# Fitting a nanobody to a RelE/ParE family protein

How can a binder cover exposed aromatic rings and a nonpolar stretch of sheet while also satisfying the lysines and glutamates scattered among them? That is the problem a nanobody (VHH) faces at this site on a plasmid stabilization system protein of the RelE/ParE family. All structures and binding effects described here are computed, not measured.

Target sequence: MEIIWSKGAIRSLNATLKYWIKHNKSDAYSKKLYKMVSDELSNLSEKIESKVLVPFFEPDKILIDKKYSIFYKVNWENNELLIVRFWDNRRNPANLKLKIKEL

Starting nanobody: QVQLVESGGGLVQAGGSLRLSCAVSGRTFSKLVVGWFRQAPGKEREFVAGIYVSNGRTYVADSAKGRFTISRDNAKNSVYLQMDSLKPEDTALYYCAADRVELSRRSGEIVIERYWGQGTQVTVSS

Numbering runs sequentially along each chain rather than by an antibody scheme. Mutations are always in the binder, and each mutant is built on and compared with the baseline, the best design so far.

## Mutant 1: positions 35, 51 and 57

The mutations are G to Y at position 35 in CDR1, and I to A at position 51 and R to V at position 57 in CDR2. G35 and I51 graze target F57 and F56, respectively. R57 lies against target W76 and the like-charged K51.

With these mutations, the binder's predicted hold on the target is essentially unchanged, and the baseline stays. Y35 reaches target F57, but binder V33 and A97 lose that ring, so gains and losses may cancel. V57 meets target K51 and V54, while A51 makes no lasting contact.

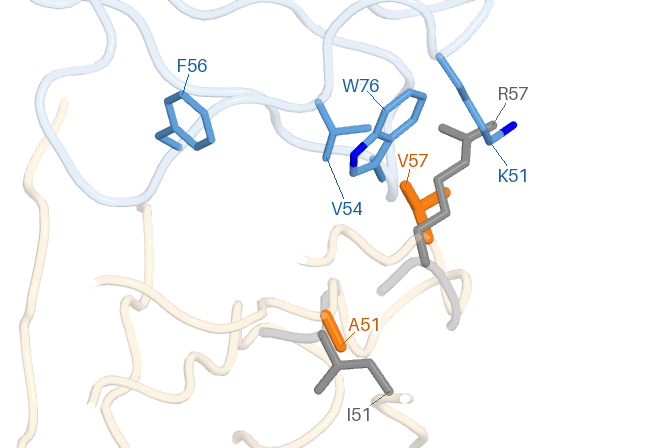
R to V at position 57 and I to A at position 51, with old side chains gray, new ones orange, and target K51, V54, F56 and W76 blue. Each close-up shows one of several predicted models, with close polar atoms joined by dashes; the description keeps to bonds found in a majority of the models.

## Mutant 2: positions 51, 52 and 57

CDR2 receives I to L at position 51, Y to W at position 52 and R to W at position 57. Y52 rests on target P55, F56 and W76, hydrogen bonding to the P55 backbone.

Compared with the baseline, this mutant shows a predicted loss of affinity. W52 adds target V54 but gives up the hydrogen bond, W57 keeps arginine's neighbors, and binder N55 loses target W76. Two indole rings may crowd the loop, though no mutation is isolated.

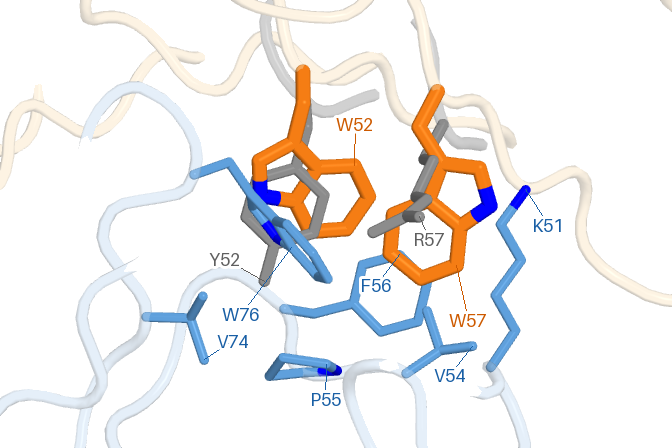
Y to W at position 52 and R to W at position 57, near target K51, P55, F56 and W76.

## Mutant 3: positions 107, 112 and 115

CDR3 receives S to W at position 107, I to E at position 112 and Y to F at position 115. S107 brushes target K7, I112 lies against target K73 and I100, and Y115 touches target L103.

The model suggests that these mutations leave affinity lower than before. E112 forms a salt bridge with target K73, while the other two keep their contacts. The bridge may not repay the cost of partly burying a charge.

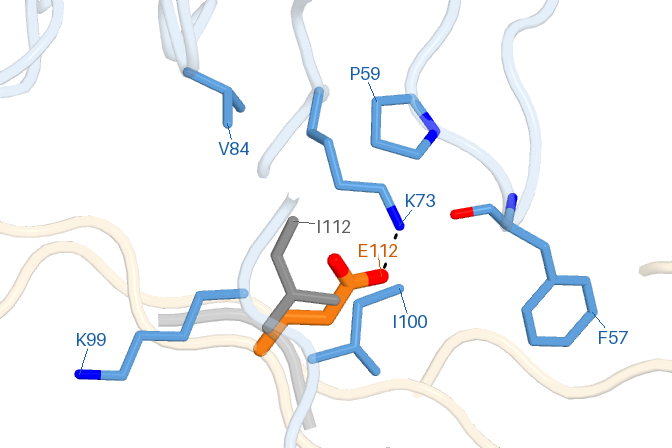
I to E at position 112, near target K73 and I100.

## Mutant 4: positions 34, 101 and 110

This mutant combines V to I at position 34 in CDR1 with V to L at position 101 and I to L at position 110 in CDR3. V34 grazes target F57, V101 touches target K73, and I110 covers target S6, L82, I83 and V84.

With these mutations, the modelled hold loosens. L101 adds target L82, but L110 loses target S6 and I83. Leucine's different branching may fit the sheet less well at position 110, although the other mutations could contribute.

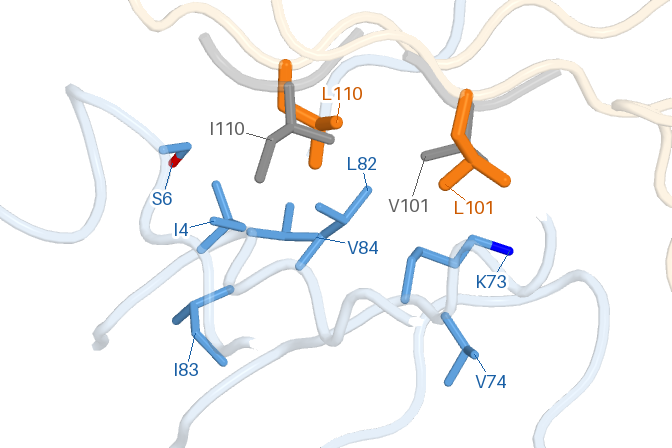
I to L at position 110 and V to L at position 101, near target S6, K73, L82 and I83.

## Mutant 5: position 52

The mutation is Y to I at position 52, replacing the CDR2 ring that contacts target P55, F56 and W76.

Relative to the baseline, this binder shows a predicted gain in affinity, and I52 is carried forward. It touches only target W76, but binder V101 gains a backbone hydrogen bond to target N75, and binder R57 leaves target K51. A smaller nonpolar side chain may let the surrounding loops settle better.

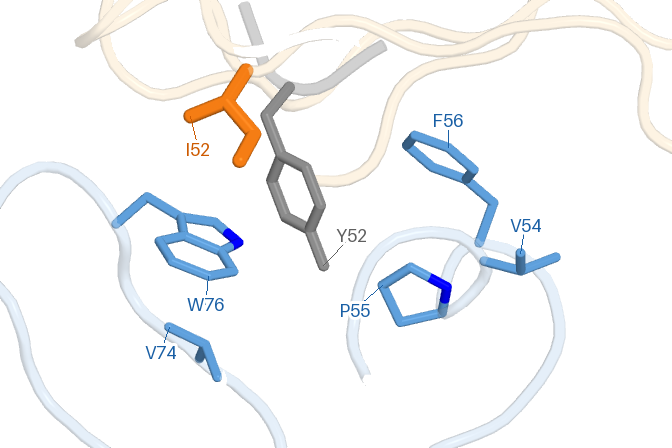
Y to I at position 52, near target P55, F56 and W76.

## Mutant 6: position 101

In CDR3, V to N at position 101 replaces a valine that touches target K73 and N75 and has a backbone hydrogen bond to the latter.

The model suggests that this leaves affinity far lower than before. N101 bonds to the backbone of target W76, the nanobody shifts, and binder G108 loses its backbone pairing with target K7. The penalty may come from this rearrangement more than from asparagine itself.

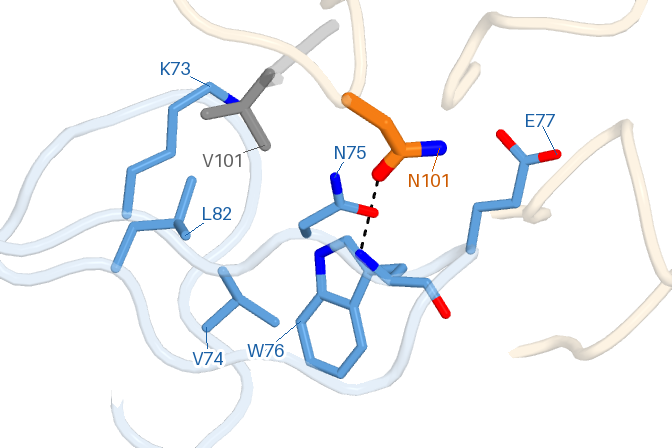
V to N at position 101, near target K73, N75 and W76.

## Mutant 7: positions 55, 57 and 59

CDR2 receives N to D at position 55, R to G at position 57 and Y to H at position 59. N55 skims target W76, R57 now touches target E49, and Y59 meets target L53 and V54.

With these mutations, the computed hold is about the same, and none is kept. D55 pairs with target K51, H59 contacts target F56, and G57 makes little contact. The new salt bridge may simply offset lost packing.

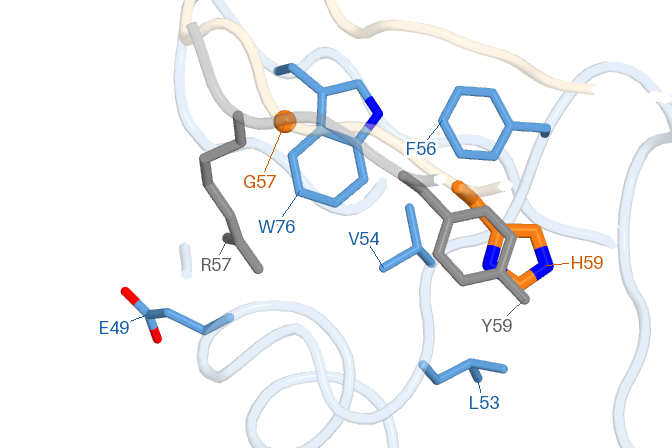
R to G at position 57 and Y to H at position 59, near target E49, L53, V54 and F56.

## Mutant 8: position 110

Here I to L at position 110 comes alone. The isoleucine sits on target S6, L82 and V84.

Against the baseline, the mutant shows a predicted loss of affinity. Leucine touches the same residues, and binder Y59 loses target V54 elsewhere. The local contacts do not explain the result, though isoleucine's shape may suit this surface better.

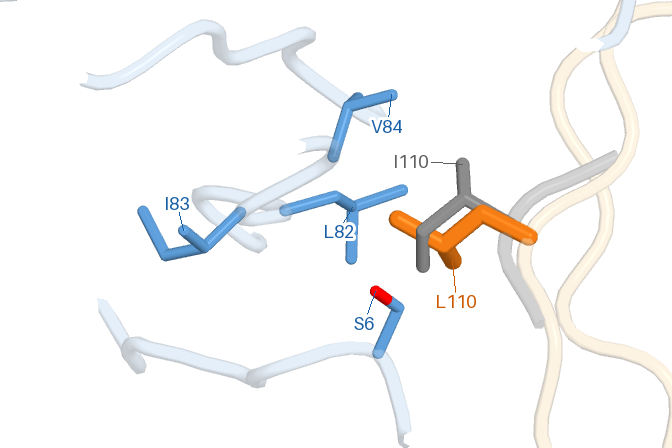
I to L at position 110, near target S6, L82, I83 and V84.

## Mutant 9: position 99

The mutation D to E at position 99 lengthens a CDR3 side chain that forms a salt bridge with target K73.

The model puts affinity higher than before, and E99 joins the baseline. It keeps the bridge and also lies against target F57, as binder A97 now does. The extra methylene probably supplies packing while leaving the carboxylate within reach of the lysine.

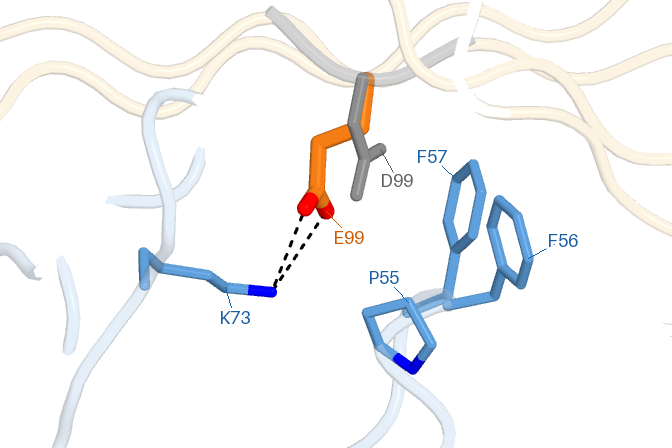
D to E at position 99, near target F57 and K73.

## Mutant 10: position 101

The mutation is V to F at position 101, where valine touches target K73 and bonds through its backbone to target N75.

With phenylalanine, the predicted hold loosens sharply. The ring contacts target K73, V74, N75 and L82, but the backbone hydrogen bond disappears and binder I110 loses target I83. A rigid, bulky group may push the loop out of place even as it touches more residues.

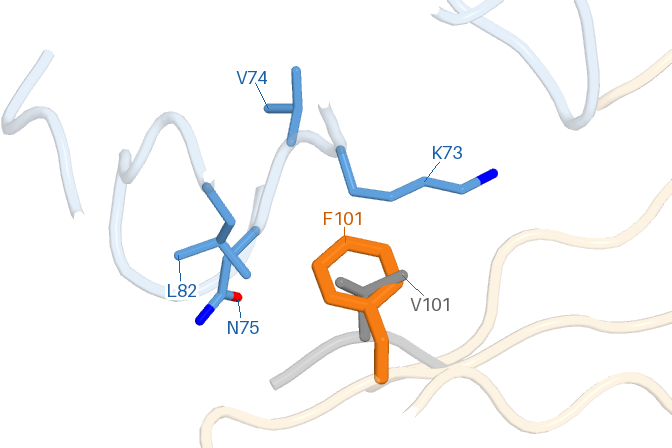
V to F at position 101, near target K73, V74, N75 and L82.

## Mutant 11: position 57

The mutation R to D at position 57 reverses a CDR2 charge. In this baseline, arginine contacts target K51 and W76 and bonds to the backbone of target I48.

Compared with the baseline, the mutant shows no clear change in predicted affinity and is not kept. D57 forms a salt bridge with target K51, plausibly an even trade for arginine's contacts.

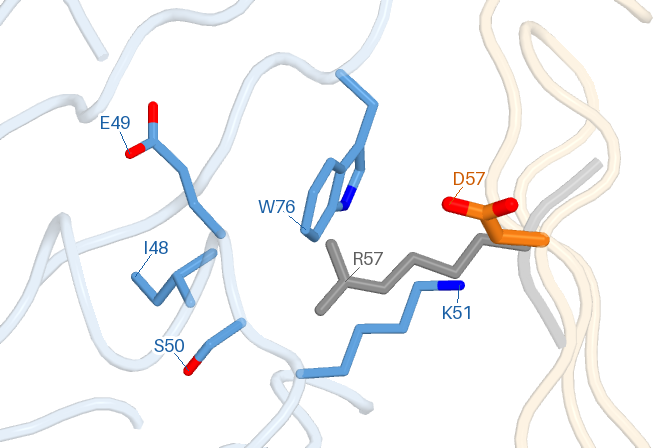
R to D at position 57, near target I48, K51 and W76.

## Mutant 12: position 99

The mutation E to K at position 99 reverses the CDR3 charge that pairs with target K73 beside target F57.

The model suggests that this leaves affinity much lower. K99 loses both partners and turns to target D60 and the P55 backbone, while binder A97 also loses target F57. Repulsion from K73 is a likely cause, and the replacement salt bridge apparently cannot compensate.

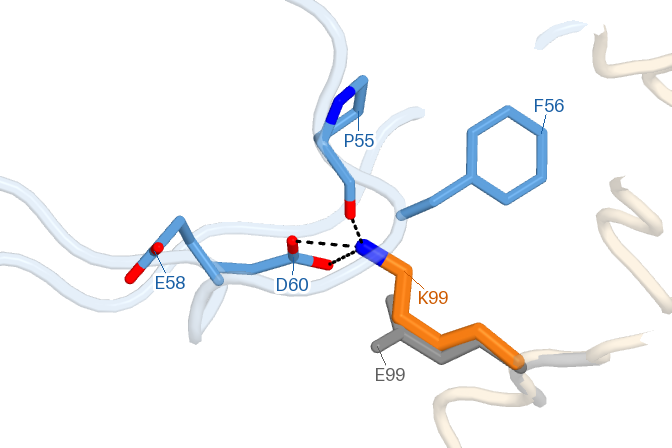
E to K at position 99, with the old binder laid onto the new pose, near target P55 and D60.

## Mutant 13: position 101

The mutation is V to Q at position 101, again replacing the valine beside target K73 and N75.

With glutamine, the expected hold is about unchanged, so valine stays. Q101 preserves the backbone bond to target N75, touches target K73 and L82, and bonds to the target V74 backbone. A flexible polar side chain seems acceptable while the loop keeps its anchor.

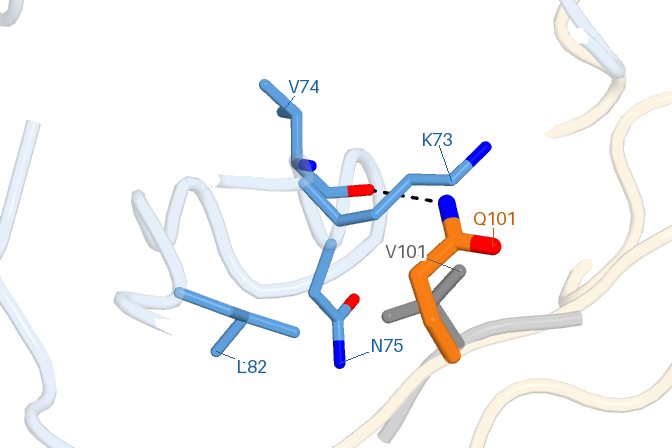
V to Q at position 101, near target K73, V74, N75 and L82.

## Mutant 14: position 52

The mutation I to N at position 52 puts a polar group where isoleucine meets target W76.

Relative to the baseline, the mutant shows a computed loss of affinity. N52 still touches W76, but binder F47 loses target F56, and binder A97 and E99 lose target F57. Small size alone seems insufficient, as this aromatic patch probably prefers a nonpolar partner.

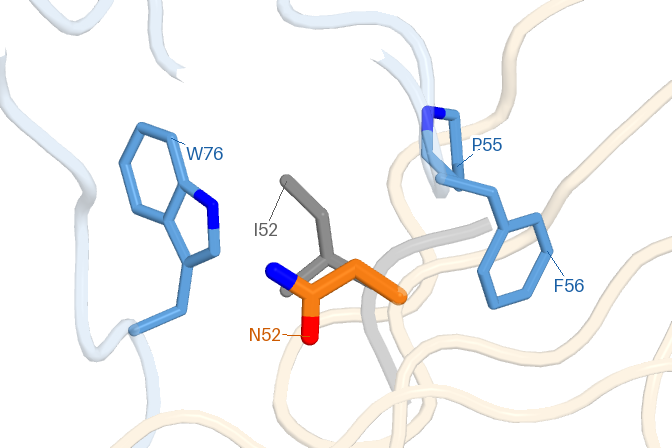
I to N at position 52, near target P55, F56 and W76.

## Mutant 15: positions 51, 57 and 103

This mutant combines I to F at position 51, R to D at position 57 and L to F at position 103. I51 grazes target F56, R57 contacts target I48, K51 and W76, and binder L103 in CDR3 just reaches target I4 and L82.

The model suggests that these mutations leave affinity higher, and all three enter the baseline. F103 rests on target I4 and L82, D57 pairs with target K51, and binder I52 gains target F56, while F51 remains peripheral. Since D57 alone is neutral, one or both phenylalanines probably matter. Fuller nonpolar coverage by F103 is plausible, but is not tested alone.

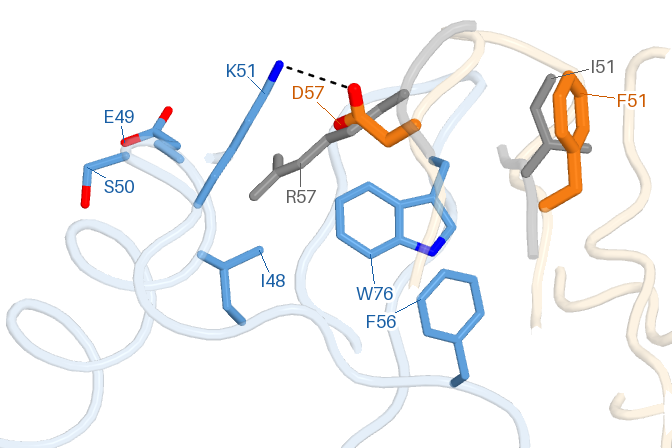
R to D at position 57 and I to F at position 51, near target K51, F56 and W76.

## Mutant 16: positions 52, 59 and 112

The mutations are I to Y at position 52, Y to W at position 59 and I to Y at position 112. I52 touches target F56 and W76, Y59 shares F56, and I112 contacts target K73 and I100 while pairing backbones with target K101.

With these mutations, the predicted hold loosens greatly. Y52 and W59 both lose target F56. Y112 bonds to the target F57 backbone but gives up its pairing with target K101. Excess bulk is a likely cause, though each mutation's share is unknown.

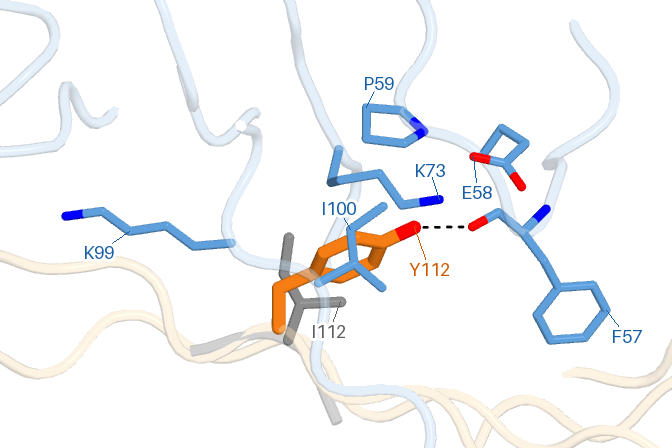
I to Y at position 112, near target F57, K73 and I100.

## Mutant 17: position 101

The mutation V to N at position 101 returns on the current baseline, where valine still contacts target K73 and N75.

Against this baseline, the mutant shows no clear change in predicted affinity, and valine stays. N101 now retains the backbone bond to target N75 and adds a bond to the target V74 backbone, as glutamine does. The contrast with mutant 6 suggests that a mutation's cost depends on how well the rest of the interface maintains the pose.

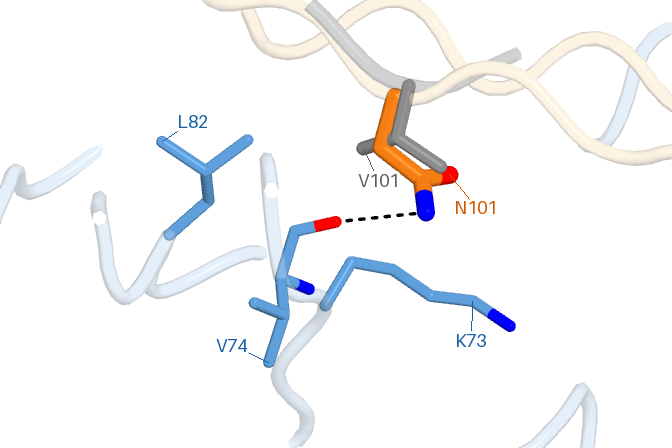
V to N at position 101, near target K73, V74 and L82.

## What this target wants from a binder

Mutant 15 is the best design overall, predicted to bind far better than the starting nanobody. It carries F51, I52, D57, E99 and F103.

Final sequence: QVQLVESGGGLVQAGGSLRLSCAVSGRTFSKLVVGWFRQAPGKEREFVAGFIVSNGDTYVADSAKGRFTISRDNAKNSVYLQMDSLKPEDTALYYCAAERVEFSRRSGEIVIERYWGQGTQVTVSS

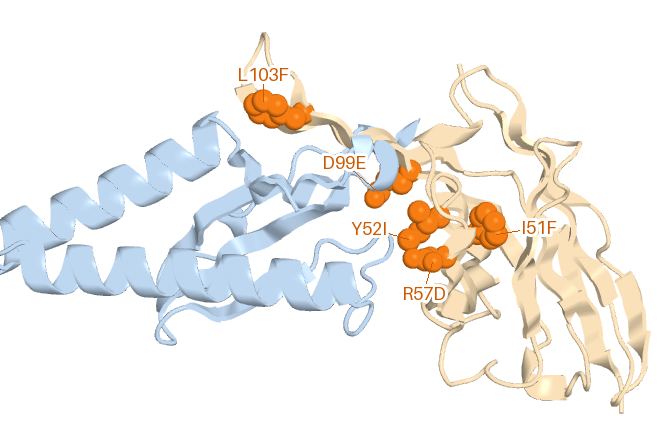
The final complex, with the target pale blue, the binder pale orange and side chains that differ from the start as orange spheres.

The predictions favor nonpolar cover for target F56, F57 and W76, supplied by binder V33, F37, F47, Y59 and a compact isoleucine at position 52. At binder position 99 they favor glutamate, which reaches both target K73 and F57. On the target's sheet, they prefer isoleucine to leucine at binder position 110 and may reward phenylalanine at 103. Binder position 57 is comparatively permissive.

The favored design also keeps backbone hydrogen bonds from binder positions 101, 108, 112 and 114. Valine suits position 101, where amides are at best neutral. The predictions argue against phenylalanine there, a positive charge at 99, and large rings or asparagine at 52. They also discourage glutamate or tyrosine in place of I112, though less certainly, since both appear only alongside other mutations.